# Substitutions in a minibinder against an integron gene cassette protein

The target was an integron gene cassette protein from Alphaproteobacteria, possibly a single domain of it.

Target sequence: MTAEFWIDGSTGEIRIGDLALLQPNQMKGSIEPLVADLLEGSRDYGNGFEWLYLRDLTFGGLPAGLSICFHDGRLEEASWSVRLPDAPMEGGWPTREAIDCELSFVHETLVRDMNIHAGQMPWGEVWSSFDAKGFMAANGLRYRDA

Starting binder sequence: MTFEEFLKKLKSSGLSEEELIDKFLEYVLDPENREEIEASLDPRDPADPDSIIVEVQENFKTVEEAKEKIPKENLITVIKGFLKEVQ

Here is the predicted structure of the unmutated complex.
Amino acid sequence: MTAEFWIDGSTGEIRIGDLALLQPNQMKGSIEPLVADLLEGSRDYGNGFEWLYLRDLTFGGLPAGLSICFHDGRLEEASWSVRLPDAPMEGGWPTREAIDCELSFVHETLVRDMNIHAGQMPWGEVWSSFDAKGFMAANGLRYRDA
Amino acid sequence: MTFEEFLKKLKSSGLSEEELIDKFLEYVLDPENREEIEASLDPRDPADPDSIIVEVQENFKTVEEAKEKIPKENLITVIKGFLKEVQ
Repeated sequence: MTAEFWIDGSTGEIRIGDLALLQPNQMKGSIEPLVADLLEGSRDYGNGFEWLYLRDLTFGGLPAGLSICFHDGRLEEASWSVRLPDAPMEGGWPTREAIDCELSFVHETLVRDMNIHAGQMPWGEVWSSFDAKGFMAANGLRYRDA
Repeated sequence: MTFEEFLKKLKSSGLSEEELIDKFLEYVLDPENREEIEASLDPRDPADPDSIIVEVQENFKTVEEAKEKIPKENLITVIKGFLKEVQ
């Protein structure tokens, strides 16, 4: 079973197929049961931050991973990756060219399907850029502090 | 030594790229530094090197193993990414 996820550019809500509509600052306890069938893992940093890692998703029709972050139990951030077909690898790492292709695809998908241009939003921020520290495409959103 | 203090020393060291790689990997692969590194990373940033550093720690035991498997250009890019954020 695979669920498409997408972001409402006006609200920052994250729709996951017909399973869930995630809202800014929504409590982890209300979200986790909704996405249990997609849950691949979780991590508790012991300092108020927790992540849920979701699998079996698509973004713009391509296989994707979605990670959602809670701060003191409130949904604060999400990040995602997209697996492009035939992405070149070197030594088990994506090449810089593969990363740039992912960034282009995510940018185009955000604009085409969601009318989102990366940057500041009324509800927070969206980014899709190269992260040198991770040698990866960094695609994510963060909700503004209330 | 905190991860931030390590990076500051590395940034000001005048070391060659090869020497930067060696020193960075020595620090990252030392199990005594693991908790300090993890505490210094931003848990909200999925591109944060926690995933890269953990992958290195999980897959390699020595600096030479990591250098053999990871392209040098990638290692330098990652290291410079960290150094750019240090004041």

Structures and binding changes alike were predicted by a computational model, not observed in experiments.

## Round 1: p.Asp50Trp + p.Asn74Phe + p.Glu85Pro

When these substitutions entered the starting design, the first template, predicted binding was greatly weakened. In helix 6, Phe74 reached target Trp93 as well as Phe135, while the binder's Ile52 lost Trp93. Trp50 and Pro85 gave up salt bridges to target Arg43 and Lys133, respectively. Those losses, and a proline within a helix, may have outweighed the aromatic packing.

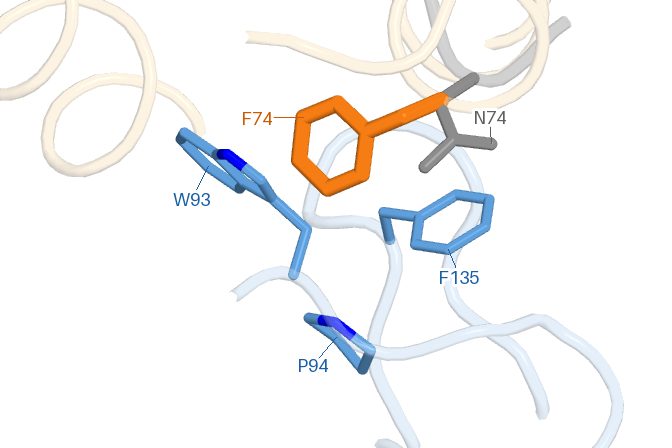
Close-up of p.Asn74Phe with target Trp93, Pro94 and Phe135, showing the old side chain in gray, the new in orange and target residues in blue. Dashes in these pictures mark polar contacts in a single prediction; only those that persist from model to model count as bonds in the text.

## Round 2: p.Pro43Met + p.Lys69Glu + p.Glu85Phe

This combination seemed strongly unfavorable to predicted binding, and the binder could not be placed reliably. Its loop residue Pro43 had rested against target Tyr45 and Phe49, with a backbone hydrogen bond to Trp51; methionine may have loosened that loop. Phenylalanine could not replace Glu85's charge pairing with target Lys133, while Lys69 had only grazed the target.

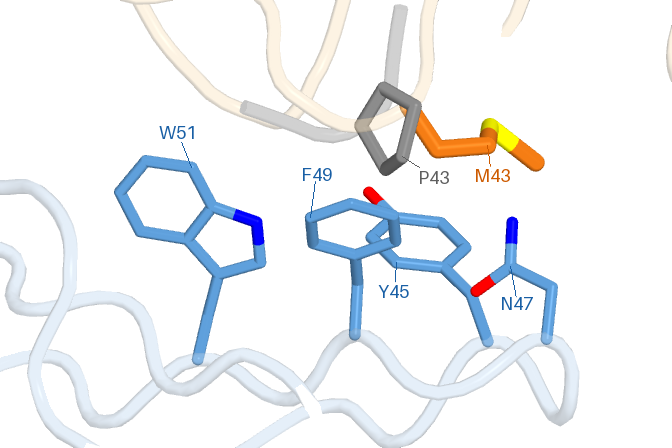
Close-up of p.Pro43Met with target Tyr45, Asn47, Phe49 and Trp51.

## Round 3: p.Asp42Ala + p.Gly81His

Modeling suggested that the binder lost much of its affinity with this pair, leaving no dependable pose. Its Asp42 had made no lasting contact, and Gly81 in helix 6 had just brushed target Ala132 and Lys133. Histidine might have crowded that approach, or the loop might have needed its aspartate.

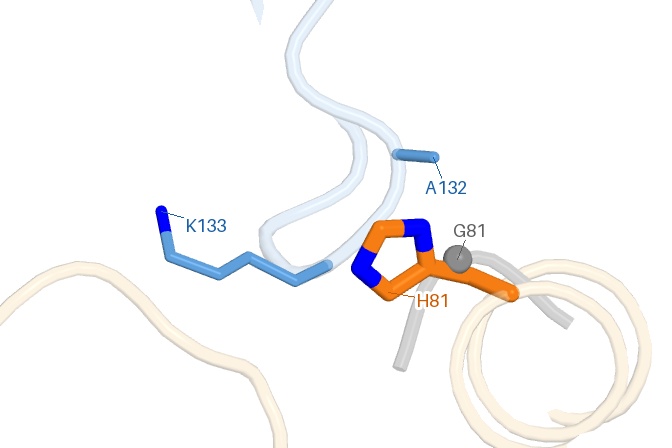
Close-up of p.Gly81His with target Ala132 and Lys133.

## Round 4: p.Ala47Ser + p.Glu73Phe + p.Phe82Tyr

When these substitutions were introduced, predicted binding improved, and the variant became the template. Glu73 in helix 6 had made no stable contact, whereas Phe73 lay against target Phe135, a plausible gain from pairing hydrophobic rings. Tyr82 kept its predecessor's contact with target Lys133, and Ser47 gave up the alanine's packing on target Asp131 and Met136. No single substitution could be credited.

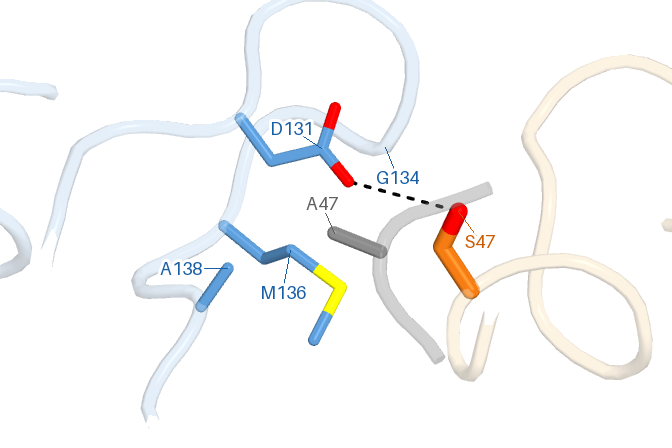
Close-up of p.Ala47Ser with target Asp131, Gly134, Met136 and Ala138.

## Round 5: p.Pro49Ile + p.Phe73Glu + p.Tyr82Phe

In the new template, this set appeared unfavorable to predicted binding. Restoring Glu73 removed its contact with target Phe135, while Phe82 stayed on target Lys133. Binder position 49 moved from target Tyr53 to Tyr45 and Trp51. Added loop contacts, including a salt bridge from binder Asp48 to target Lys133, apparently did not compensate for losing the ring or the proline.

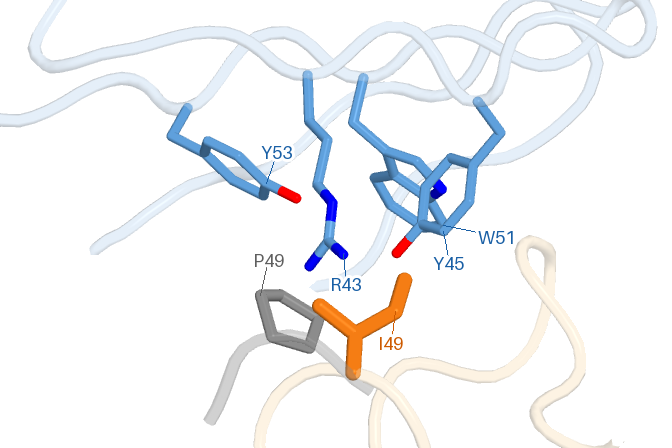
Close-up of p.Pro49Ile with target Arg43, Tyr45, Trp51 and Tyr53.

## Round 6: p.Pro43Phe + p.Ile70Gly + p.Tyr82Asp

The model indicated a large loss of affinity upon these substitutions and found no convincing pose. The binder again lost the proline beside target Tyr45 and Phe49, along with Ile70's light touch on target Trp93. Asp82 offered a charge complementary to target Lys133, but probably could not cover the lysine's aliphatic stem as a ring had.

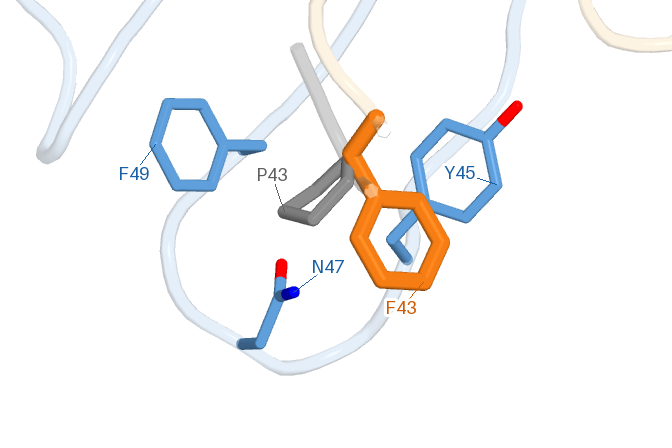
Close-up of p.Pro43Phe with target Tyr45, Asn47 and Phe49.

## Round 7: p.Arg44Asn + p.Thr77Ser + p.Val78Ile

With these substitutions in the template, predicted binding was much weaker and the pose uncertain. The binder's Arg44 had packed against target Phe49 and Arg142 and paired with Glu76; asparagine lacked both the reach and the charge. Ser77 dropped a methyl group from a threonine nestled among target Phe130, Ala132 and Phe135, and Ile78 added bulk beside target Lys133. Any of these could have contributed.

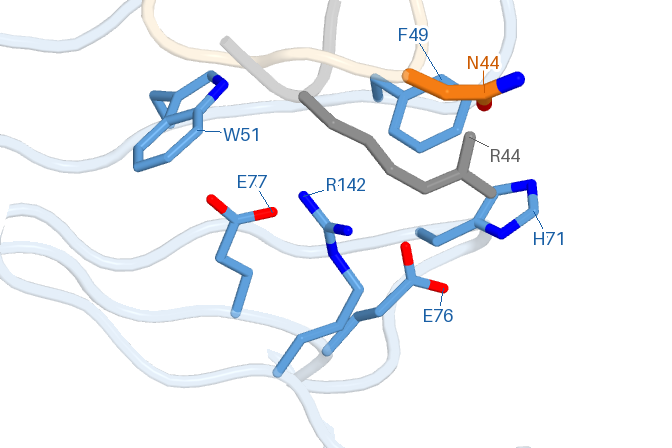
Close-up of p.Arg44Asn, with the variant laid onto the earlier design's pose, and target Phe49, Trp51, His71, Glu76, Glu77 and Arg142.

## Round 8: p.Ile52Leu + p.Tyr82Phe

This pair seemed inconsequential for predicted binding, and the template stood. Leu52 in helix 4 still met target Trp93, and Phe82 still met target Lys133. Unless opposing effects canceled, neither the branching at 52 nor the hydroxyl at 82 mattered much.

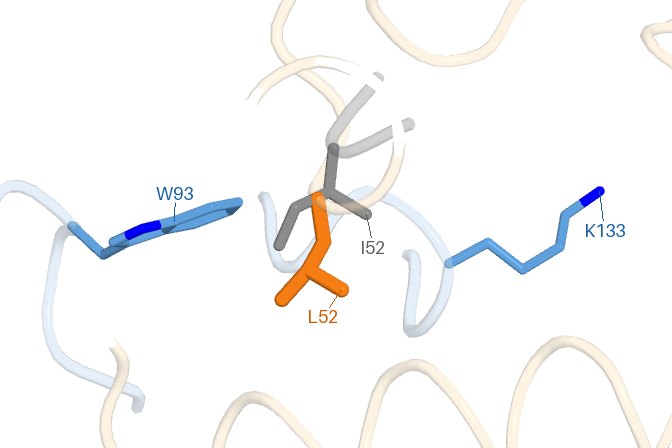
Close-up of p.Ile52Leu with target Trp93 and Lys133.

## Round 9: p.Phe73Asn + p.Asn74Ser

Modeling suggested that the binder lost affinity with these neighboring substitutions. Ser74 remained against target Phe135, but Asn73 no longer engaged it. As in round 5, the decline was consistent with a useful phenylalanine at 73, although the shorter side chain at 74 could also have cost something.

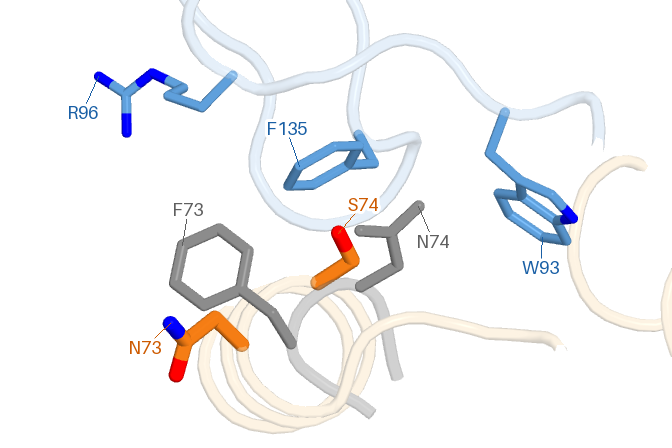
Close-up of p.Asn74Ser and p.Phe73Asn with target Trp93, Arg96 and Phe135.

## Round 10: p.Asp42Glu + p.Tyr82Trp + p.Glu85Arg

When this set was introduced, computed binding fell sharply. Trp82 packed on target Lys133 and added a hydrogen bond to its backbone, but Arg85 lost the glutamate's packing and salt bridge there. Reversing the charge near a lysine was a likely penalty. Glu42 also lost the aspartate's faint contact with target Tyr45.

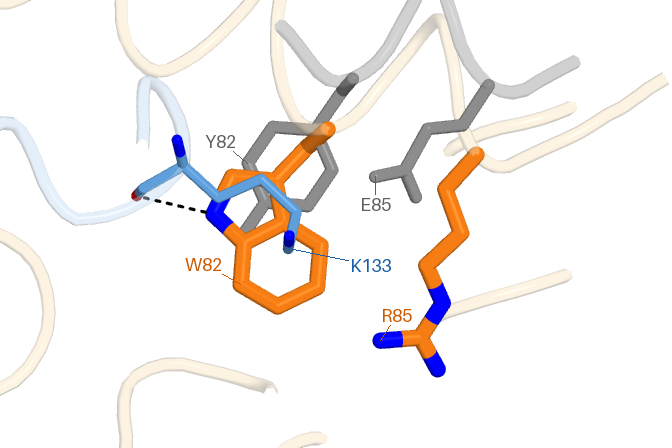
Close-up of p.Glu85Arg and p.Tyr82Trp with target Lys133.

## Round 11: p.Glu55Phe + p.Pro71Arg + p.Gly81Tyr

These substitutions appeared highly unfavorable to predicted binding, despite adding contacts. Phe55 extended from target Trp93 to Gly92, Arg71 formed a salt bridge with target Glu90, and Tyr81 pressed on target Ala132 and Lys133. However, binder Glu85 lost Lys133, which now paired with binder Asp48. The bulky ring at 81 may have disturbed the seating of helix 6.

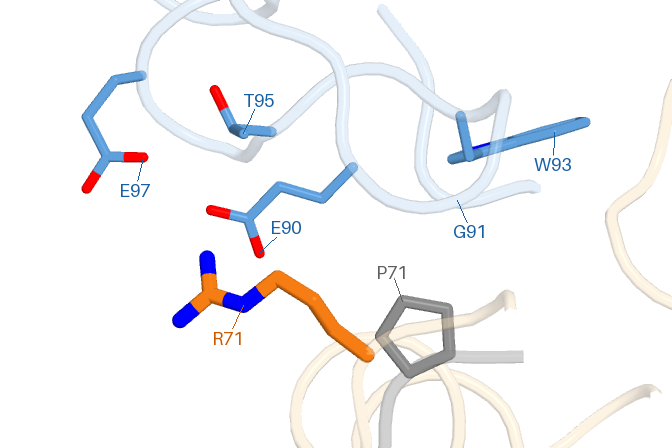
Close-up of p.Pro71Arg with target Glu90, Gly91, Trp93, Thr95 and Glu97.

## Round 12: p.Arg44Ile + p.Pro46Ala + p.Phe73Ala

Upon these substitutions, the binder lost much of its modeled affinity. Ile44 lay against target Trp51 and Glu77, without the arginine's salt bridge to Glu76. The loop seemed to rearrange: Ala46 grazed target Tyr45, and the hydrogen bond to target Trp51 passed from binder Pro43 to Ser47. Ala73 also left target Phe135, so separate parts of the interface changed together.

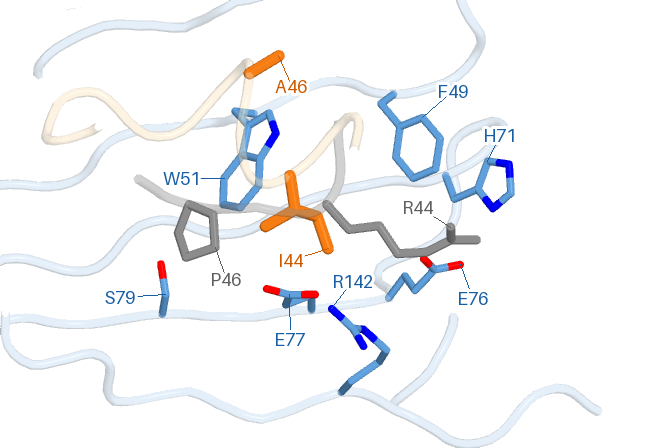
Close-up of p.Arg44Ile and p.Pro46Ala with target Phe49, Trp51, His71, Glu76, Glu77, Ser79 and Arg142.

## Round 13: p.Gly81Thr + p.Tyr82Phe

When this pair entered the template, predicted binding was greatly weakened. Thr81 packed against target Ala132 and Lys133, and Phe82 stayed on Lys133, but binder Glu85 stopped packing there. Since p.Tyr82Phe had been tolerated in round 8, threonine was the likelier cause, perhaps because its branched side chain fitted poorly where helix 6 ran close to the target.

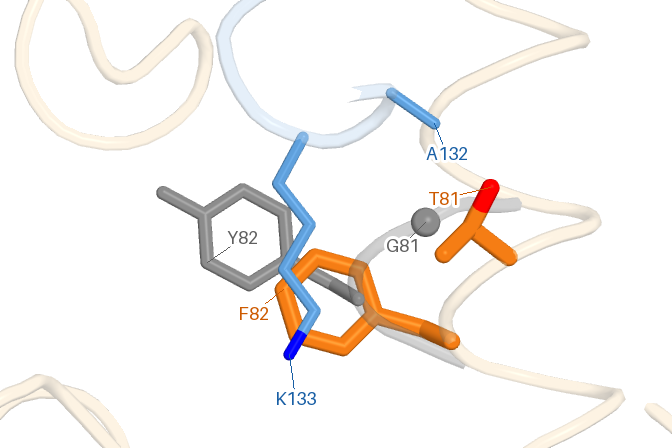
Close-up of p.Gly81Thr and p.Tyr82Phe with target Ala132 and Lys133.

## Round 14: p.Pro49Val + p.Gly81Ala

This combination seemed unfavorable to predicted binding. Val49 traded target Tyr53 for Tyr45, and binder Asp48 paired with target Lys133, echoing round 5 and suggesting that the proline had shaped this loop. Ala81 settled on target Ala132, which binder Thr77 ceased to contact.

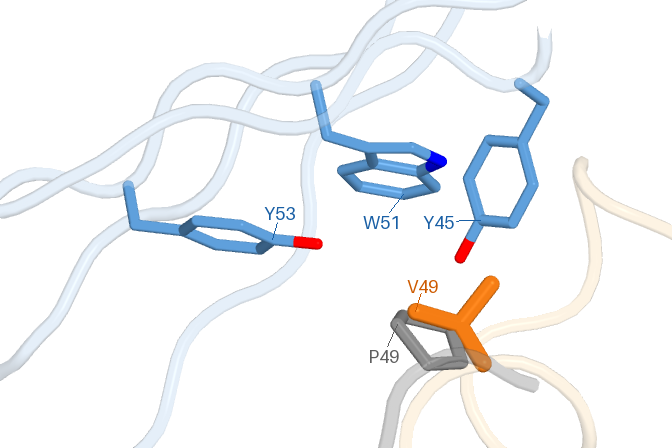
Close-up of p.Pro49Val, with the old binder laid onto the new pose, and target Tyr45, Trp51 and Tyr53.

## Round 15: p.Lys69Met + p.Tyr82Leu

Modeling suggested that the binder lost affinity with this pair. Met69 in helix 5 only skimmed target Gly91, as the lysine had. Leu82 still touched target Lys133, but binder Glu85 lost its salt bridge there. A flat ring at 82 may have held the lysine better for that pairing.

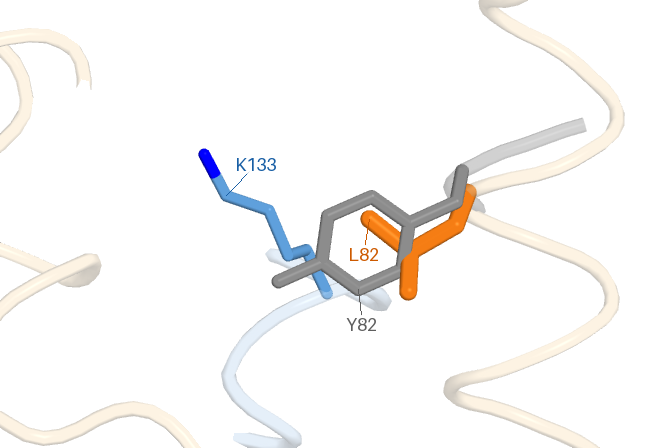
Close-up of p.Tyr82Leu with target Lys133.

## Round 16: p.Asp42Glu + p.Phe73Trp

With these substitutions, predicted binding dropped steeply, and no trustworthy pose emerged. Tryptophan may have been too large for the binder's Phe73 site beside target Phe135. Yet every variant replacing binder Asp42 had also fared much worse, always alongside other changes. Its marginal contact with target Tyr45 did not explain that pattern.

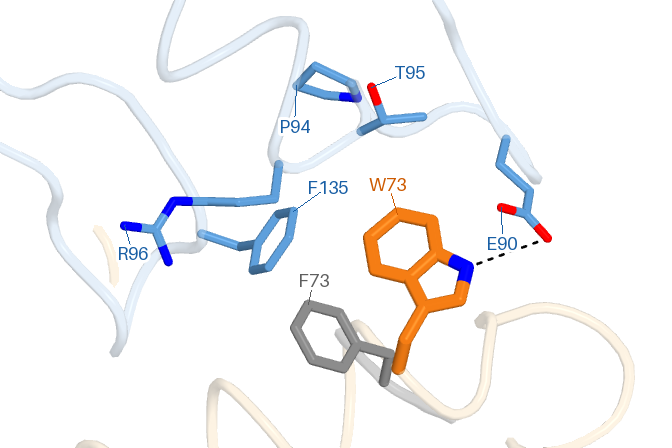
Close-up of p.Phe73Trp with target Glu90, Pro94, Thr95, Arg96 and Phe135.

## Round 17: p.Phe73Asp + p.Thr77Phe

This pair appeared very unfavorable to predicted binding and left the pose unresolved. Asp73 put a charge where a ring had met target Phe135. Phe77 probably overfilled the space that threonine had occupied among target Phe130, Ala132 and Phe135.

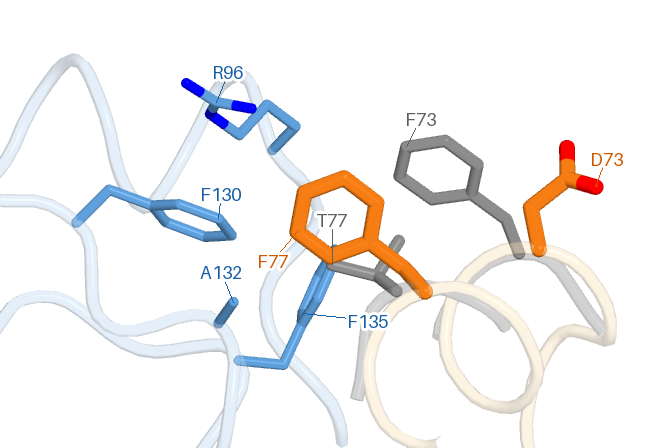
Close-up of p.Thr77Phe and p.Phe73Asp with target Arg96, Phe130, Ala132 and Phe135.

## Round 18: p.Ile52Phe + p.Ile70Val

Modeling suggested that the binder gained affinity with these substitutions, and the variant became the template. Phe52 kept target Trp93 and reached Gly134, while Val70, though smaller than isoleucine, made firmer contact with Trp93. Binder Phe60 and Pro71 also closed on that tryptophan, and binder Asn74 hydrogen-bonded to the backbone of target Pro94. Better enclosure of the large indole ring plausibly explained the gain, which belonged to the pair jointly.

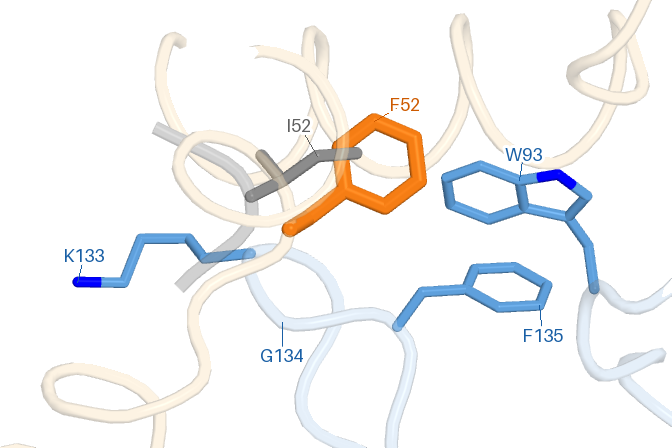
Close-up of p.Ile52Phe with target Trp93, Lys133, Gly134 and Phe135.

## Round 19: p.Lys8Arg + p.Gly81Ala

When this pair was introduced, predicted binding was essentially unchanged, and the template was kept. Position 8 in helix 1 made no lasting target contact with either side chain. Ala81 packed on target Ala132 and Lys133, while binder Thr77 lost Ala132. A methyl group thus seemed tolerable at 81, pointing to p.Pro49Val as the likelier liability in round 14, although the templates differed.

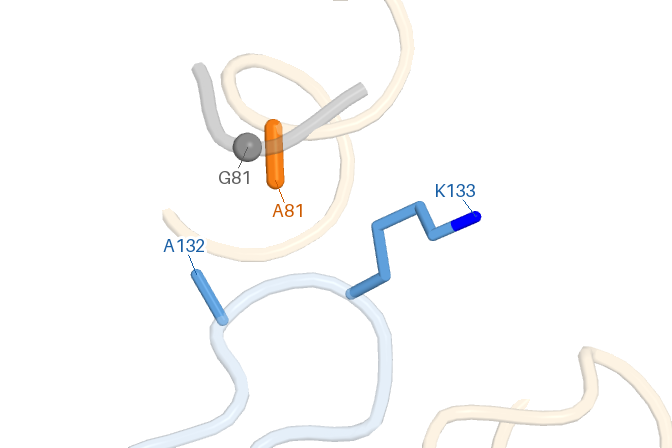
Close-up of p.Gly81Ala with target Ala132 and Lys133.

## The resulting design

The best design came from round 18 and carried p.Ala47Ser + p.Ile52Phe + p.Ile70Val + p.Glu73Phe + p.Phe82Tyr. It was predicted to bind far better than the starting design, with a confidently modeled interface.

Final binder sequence: MTFEEFLKKLKSSGLSEEELIDKFLEYVLDPENREEIEASLDPRDPSDPDSFIVEVQENFKTVEEAKEKVPKFNLITVIKGYLKEVQ

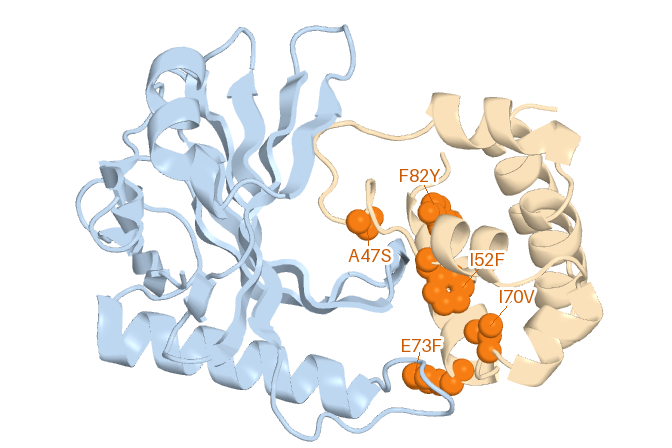
The whole final complex, with the target in pale blue, the binder in pale orange and side chains that differ from the start as orange spheres.

## What the predictions favored

The predictions favored hydrophobic packing around target Trp93 and Phe135. Binder Phe52 and Val70, supported by Glu55, Phe60 and Pro71, enclosed the tryptophan. Phe73, Asn74, the compact Thr77 and Val78 covered the phenylalanine. At target Lys133, they favored tyrosine or phenylalanine at binder position 82, glutamate at 85, and nothing larger than alanine at 81.

In the binder's loop, they favored keeping Pro43 against target Tyr45 and Phe49, Arg44 paired with target Glu76, and Pro49 on target Tyr53. Asp42 also seemed safest left alone.

They argued against replacing those loop residues, putting polar, small or oversized side chains at binder position 73, resizing 77, crowding 81 or removing the negative charge at 85. Because substitutions always came in groups, these preferences remained inferences. Added contacts repeatedly accompanied weaker predicted binding when established ones were lost.